General stress protein 26 from Alphaproteobacteria, possibly represented here by a single domain, was the target of an 80-residue minibinder. The site comprised one face of a target helix, where small alanines lay among longer charged side chains, and the loops beside it. All structures and binding changes came from a computational model, and none was measured.

Target sequence: MLEARTETQSTDVAQLLAGAARTIEKVRYCWLVTTTPEGHTRARPMGRLLHDPDEDDWRIRFVTDGRSRKTADLAHDGTVSLVFQHDPSDAYVAVSGRAVLRAEESEVRRRWKNAYEAYFPTEQDRAHAAFLELDVEAMELWIRGVTPEPFGLAPTVLKRQPGGRWHLVPLLSR

Starting binder sequence: MKTIPEKTDDEIEEMIKEGMKDIMEEYPDITKEEALRHASRFLNNLVRIEASVGSEKEAKEYAKKQFKRIKRIYDKLKKQ

This is the structural model for those sequences.
Amino acid sequence: MLEARTETQSTDVAQLLAGAARTIEKVRYCWLVTTTPEGHTRARPMGRLLHDPDEDDWRIRFVTDGRSRKTADLAHDGTVSLVFQHDPSDAYVAVSGRAVLRAEESEVRRRWKNAYEAYFPTEQDRAHAAFLELDVEAMELWIRGVTPEPFGLAPTVLKRQPGGRWHLVPLLSR
Amino acid sequence: MKTIPEKTDDEIEEMIKEGMKDIMEEYPDITKEEALRHASRFLNNLVRIEASVGSEKEAKEYAKKQFKRIKRIYDKLKKQ
């Protein structure tokens, strides 16, 4: 667990998580990847919401149109990926987990912020607004200066255990 | 598994100010007060990450000190 333990799992995991968190924090618009019932993938840009005060650090939220095709995709397969790319820092983070759609009117009204109206210009649009929530379960990282050199050669994969602790997936089991 | 070195007040203040700048760039309609709140929350996130690698007791003591320091700097900057 020490720096003298070199790039061991405990130190490496914290550095990797911090790098991922910094990358996500710098990227408002990521790509949401969903799977259609036919087994194809779809992707679209999504604007990440800033956390509410009591949210888990690894929850990522969006406001979206409840009528959209992504909603139907989630009904069939709620496992999604989010891809964050930050070119200035040469950092790429792909996260995955199960997404949940929160469309209940009282829940949407309770968490609504005026800033979201830019995405929903009419009352009809706002009436169909919903929150999409992802609790991150796994991530793959390519972050210059954080992930192992040479850049991109070996996959860097983290998985979240029940209870919230993260672990580095050993190379041979990937 | 030694704890990560504690950050100084000056280091924390610089990190919060940098985070505020990043947030205001990405969310141009956000107020300065909101950006300060979110930037401080992000530092608390980093503290929780750093605390996840030590023994439970060491992690709790480290996190408690750093949360208090971040709160103190947050309060200072809020008054400016």

Mutations were made only in the binder. Each variant was compared with the working design, meaning the best sequence up to that point, initially the starting binder.

P28I/R41Q changed a loop proline that grazed target Arg28 and an arginine in the binder's second helix. That arginine had formed a salt bridge with target Asp57 and hydrogen bonds to target His51 and the Glu55 backbone. Predicted binding was far weaker, and the binder could not be placed reliably. Glutamine cannot form the salt bridge, a plausible cause, although the loss of a loop-stiffening proline may also have mattered.

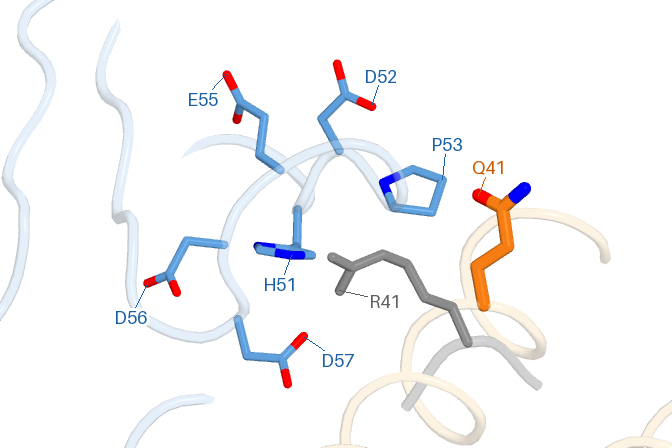
R41Q near target His51, Glu55 and Asp57, with the old side chain in gray, the new one in orange and target residues in blue. The close-ups each come from a single predicted structure, whose polar contacts are dashed; the text goes by what most predictions agree on, which may be fewer bonds.

K2E/R41K reversed the charge of binder Lys2, which had no lasting target contact, and put lysine in place of the arginine engaging target His51, Glu55 and Asp57. Computed binding went down sharply, leaving no dependable pose. Positive charge at position 41 may have been insufficient without arginine's reach and multiple hydrogen-bond donors, but the effect of K2E was not separated.

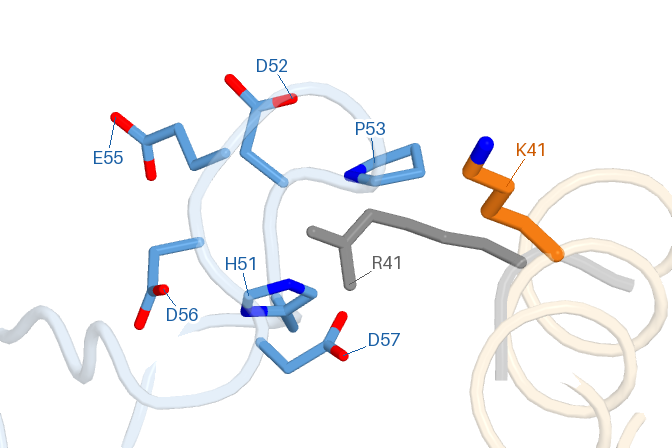
R41K beside target His51, Glu55 and Asp57.

M1D/V53W altered the binder's N-terminal methionine, then without a consistent partner, and Val53, which rested against target Ser10 at the end of the second helix. The pair was predicted to be strongly deleterious, and the arrangement of the complex became uncertain. Tryptophan may have been too bulky for the valine's place, or an acidic terminus may have been unfavorable.

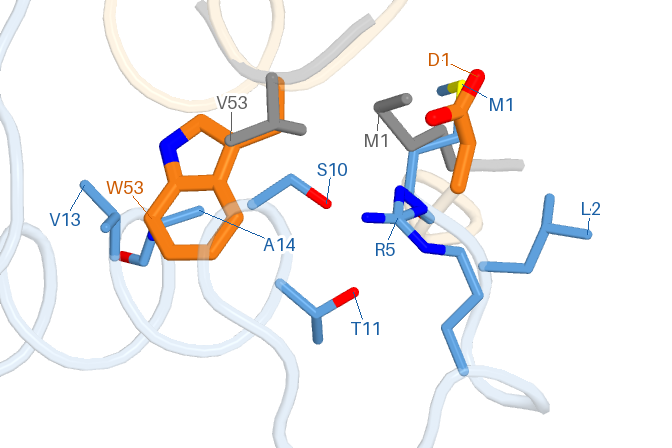
V53W and M1D overlaid on the working design's pose, with target residues including Ser10, Val13 and Ala14.

M15F/G54K replaced Met15 in the binder's first helix and Gly54 in the loop after the second, neither of which touched the target consistently. Predicted affinity rose, and this variant became the working design. Phe15 lay against target Arg22, while Lys54 just reached target Arg165. Binder Met1 also settled onto target Gln15 and Ala18, and binder Arg48 packed against its salt-bridge partner, target Asp57. An aromatic ring offers a broad face to an arginine side chain, which could explain the gain, though neither mutation was tested alone.

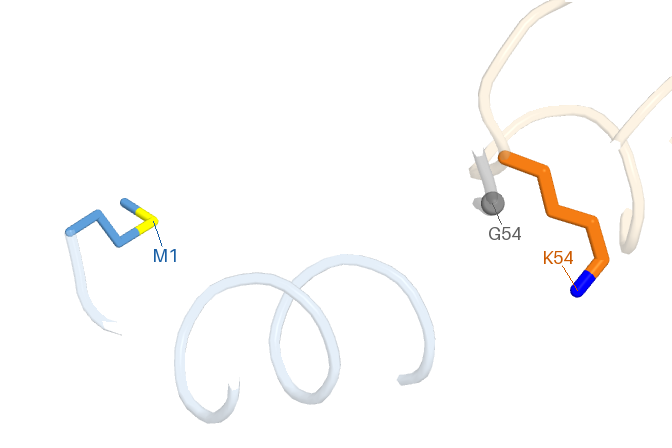
G54K shown with Met1 of the target.

M1V/R48I removed the methionine now lying across target Gln15, Ala18 and Arg22, together with the second-helix arginine paired with target Asp57. This variant was expected to be a much weaker binder, and its contacts could not be assigned with confidence. Isoleucine offers a carboxylate no charge partner and valine lacks methionine's reach, so either change could have contributed.

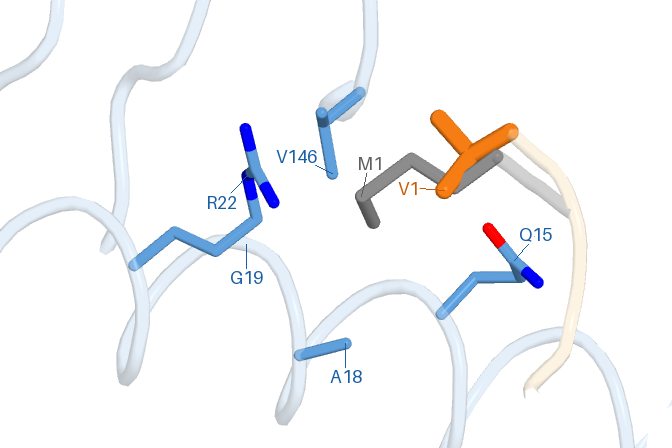
M1V overlaid on the working design's pose, near target Gln15, Ala18, Gly19 and Arg22.

Y27F deleted the hydroxyl of a binder loop tyrosine that sat against target Arg28 and Leu50 and hydrogen-bonded to the backbone of target Arg48. Predicted affinity fell steeply, with no well-defined complex. Because phenylalanine retains the ring, the missing hydrogen bond was the likely cause. A backbone group covered by a binder is costly to leave without a polar partner.

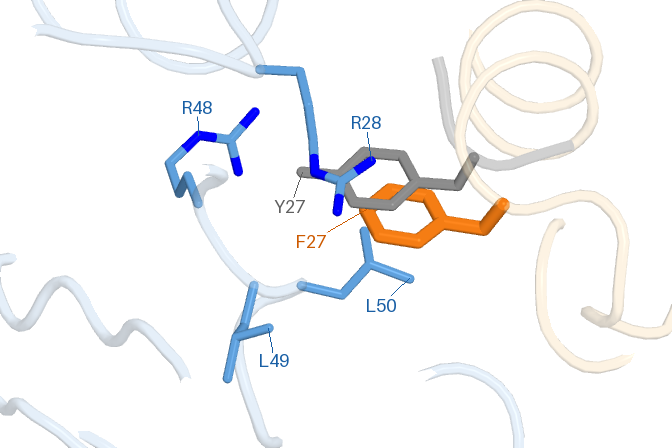
Y27F among target Arg28, Arg48, Leu49 and Leu50.

R48W exchanged the binder arginine that contacted target Asp57 through both packing and a salt bridge. Computed binding went far down, and no trustworthy placement emerged. This single mutation suggested that the charge pair was important and that hydrophobic bulk could not replace it, consistent with the earlier variant carrying isoleucine here.

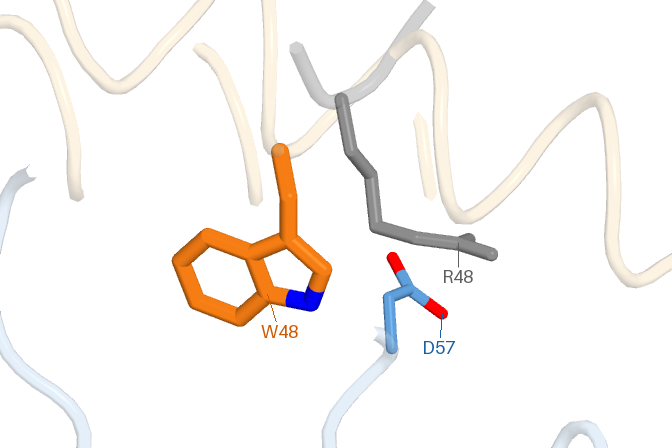
R48W next to target Asp57.

F42H/I49T changed two residues of the binder's second helix. Phe42 had covered target Ala21, Arg22 and Glu25, and Ile49 had nestled among target Ala14, Leu17, Ala18 and Trp58. Predicted binding was much weaker, and the binder's position was unresolved. Both replacements were smaller and more polar, so they probably eroded the nonpolar packing along the target helix, in unknown proportions.

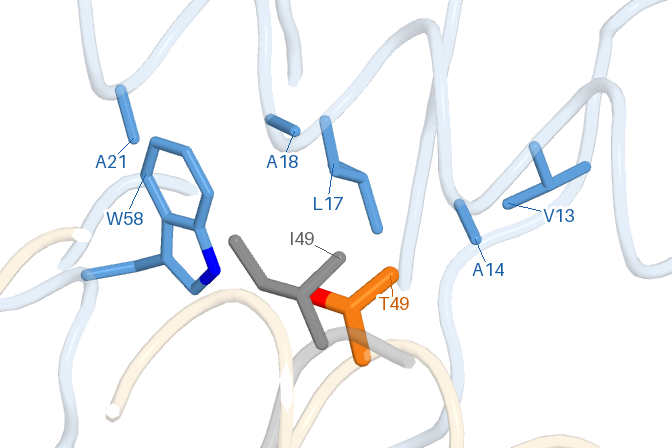
I49T facing target Ala14, Leu17, Ala18 and Trp58.

N45R lengthened a side chain in the middle of the second helix, where asparagine had leaned on target Asp57. The mutation was predicted to be beneficial and joined M15F/G54K in the working design. Arg45 formed a salt bridge with target Glu25, hydrogen-bonded to target His51 and lay against both His51 and Asp57. Binder Arg41 shifted to target Pro53, giving up its links to His51, Glu55 and Asp57, while binder Ile23 and Leu46 gained packing with target Leu50 and Arg22, respectively. The long, cationic side chain apparently tied the target's helix to the neighboring loop and took over part of the role of Arg41.

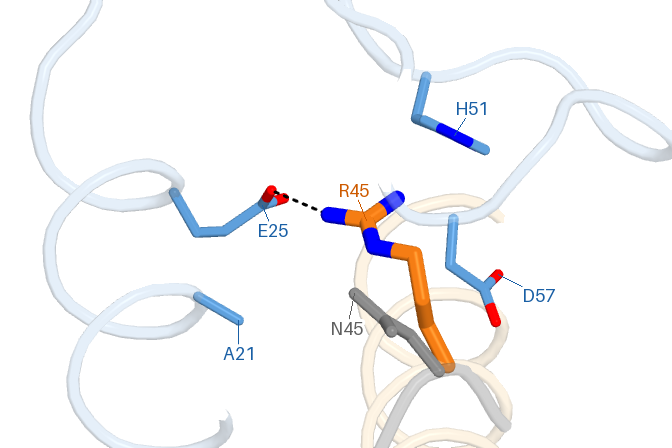
N45R with target Ala21, Glu25, His51 and Asp57.

F42W enlarged the binder ring that lay over target Ala21, Arg22 and Glu25. Predicted affinity fell by a large margin. Trp42 touched the same residues, so the contacts did not explain the loss; the larger indole may simply have fitted this surface less well.

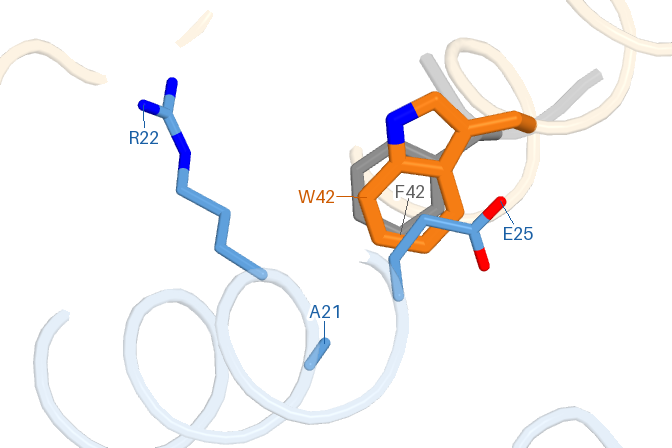
F42W against target Ala21, Arg22 and Glu25.

R37E reversed a charge on the second helix at a position with no persistent target partner. Computed binding was essentially unchanged, and the mutation was not retained. Glu37 likewise stayed out of the interface, which probably explained why either charge was tolerated.

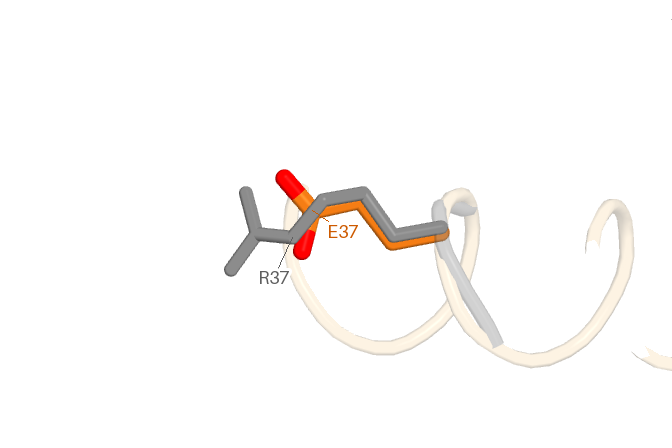
R37E, with no target residue near enough to be drawn.

F42K/R45N put lysine in place of the ring covering target Ala21, Arg22 and Glu25, and reverted the arginine that engaged target Glu25, His51 and Asp57. A far weaker binder was expected. Lys42 formed a salt bridge with Glu25 but left Ala21 and Arg22, and Asn45 touched only Asp57. Binder Arg41 regained its former loop contacts, whereas binder Ile23 lost target Leu50. The new and restored charge pairs seemingly could not compensate for removing both the ring and Arg45.

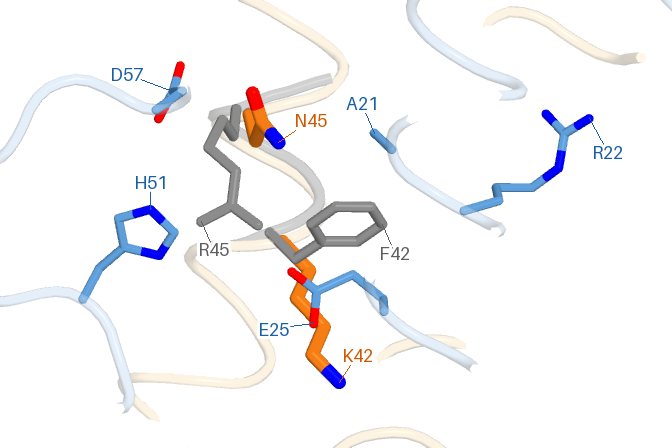
R45N and F42K with target Ala21, Arg22, Glu25, His51 and Asp57.

D29V/R41L made two binder positions hydrophobic: a loop aspartate that brushed target Ala115, and the arginine now resting on target Pro53. The combination was predicted to be roughly neutral, so the working design was kept. Val29 packed against Ala115, and Leu41 maintained the Pro53 contact. The contrast with the earlier glutamine and lysine variants suggested that Arg41 became replaceable once Arg45 was present, although each of these variants carried a second mutation.

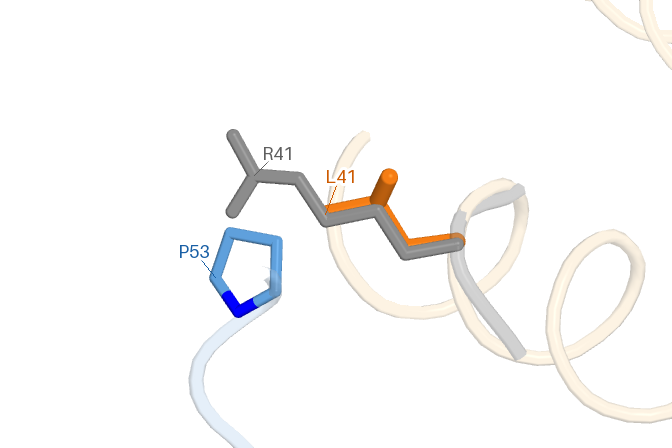
R41L beside target Pro53.

F42N/K54W replaced the phenylalanine over target Ala21, Arg22 and Glu25, along with the loop lysine whose backbone now hydrogen-bonded to target Arg165. Computed binding went down. Asn42 reached only Glu25, while Trp54 preserved the backbone bond, which needs no particular side chain. Binder Met1 lost target Gln15 and Ala18, although binder Ile49 and Glu50 picked up target Asp57 and Ala18, respectively. Reduced coverage of the target helix was a plausible cause.

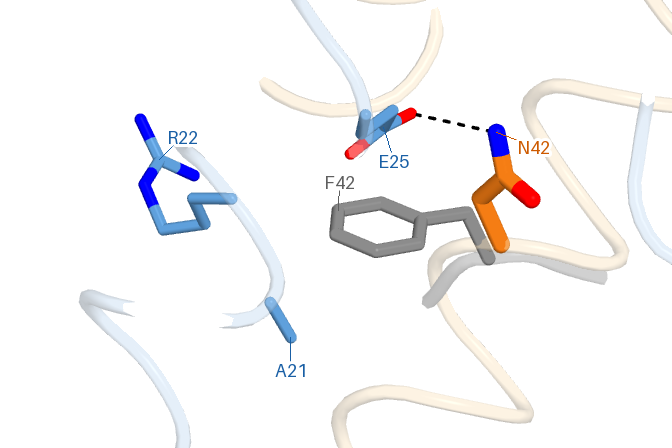
F42N opposite target Ala21, Arg22 and Glu25.

Y27R substituted arginine for the loop tyrosine that contacted target Arg28, Leu50 and the backbone of target Arg48. Predicted affinity stayed about level, and tyrosine remained in the working design. Arg27 reproduced both the packing and the hydrogen bond, despite lying near the positive charges of those target arginines. Together with Y27F, tested in an earlier background, this implied that a long hydrogen-bond donor mattered more here than aromaticity.

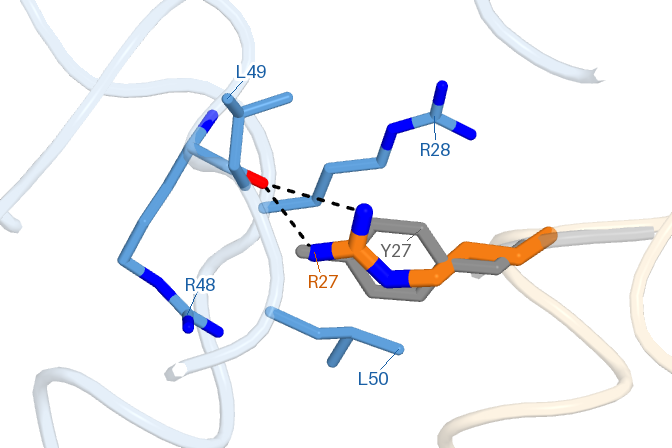
Y27R among target Arg28, Arg48, Leu49 and Leu50.

F42N alone removed the binder ring from target Ala21, Arg22 and Glu25 while leaving binder Lys54 intact. Predicted binding was weaker. Asn42 again touched only Glu25. Binder Arg45 traded its hydrogen bond with target His51 for one to the Asp57 backbone, and binder Glu26 gained one to the backbone of target Arg28. Lost nonpolar packing was the probable cause, and it could account for the F42N/K54W result without any penalty from tryptophan.

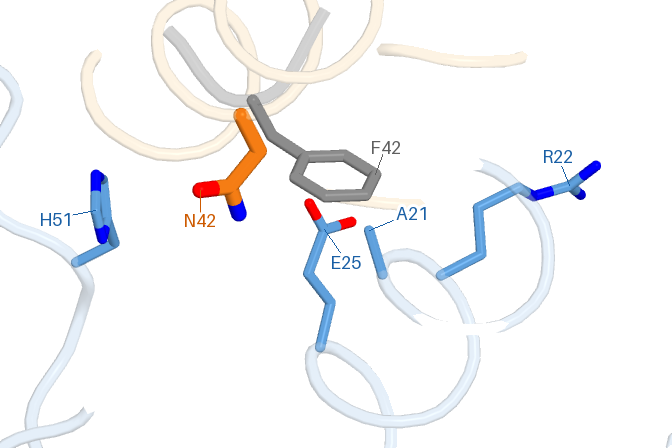
F42N with target Ala21, Arg22, Glu25 and His51.

The best design overall carried M15F/N45R/G54K. Its predicted binding was far stronger than that of the starting binder, and its interface was modelled with confidence.

Final binder sequence: MKTIPEKTDDEIEEFIKEGMKDIMEEYPDITKEEALRHASRFLNRLVRIEASVKSEKEAKEYAKKQFKRIKRIYDKLKKQ

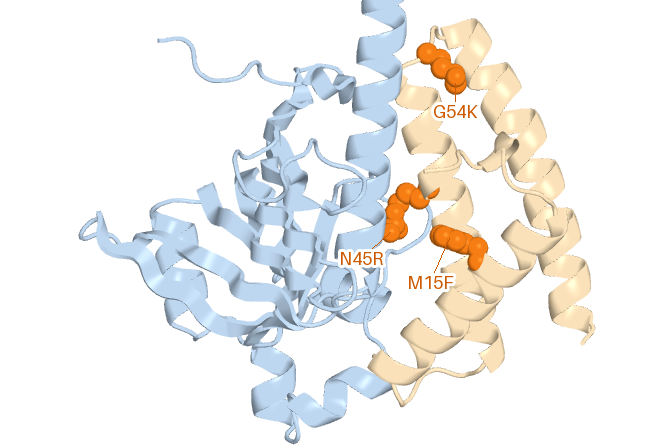
The whole final complex, with the target in pale blue, the binder in pale orange and side chains that differ from the start as orange spheres.

Overall, the predictions favored a binder helix that laid nonpolar side chains along the target helix and presented arginines to the nearby acidic residues. Binder position 42 was best served by phenylalanine over target Ala21, Arg22 and Glu25. Binder Leu46, Ile49 and Val53 continued that nonpolar strip, although their individual contributions were not isolated. Arginine was favored at binder position 45, reaching target Glu25 and His51, and at position 48, pairing with target Asp57. Binder position 27 appeared to need a long side chain able to donate a hydrogen bond to the target backbone, with tyrosine or arginine both acceptable. Binder Phe15 and Lys54 were favored as a pair.

The predictions argued against removing the donor at binder position 27, placing a larger ring or a polar residue at 42, or making 48 hydrophobic. Threonine at 49, tryptophan at 53 and replacements of Met1 were also suspect, on the evidence of double mutants only. Binder positions 29 and 37 tolerated the changes tried, whereas replacement of Arg41 was tolerated only in a design that already had Arg45.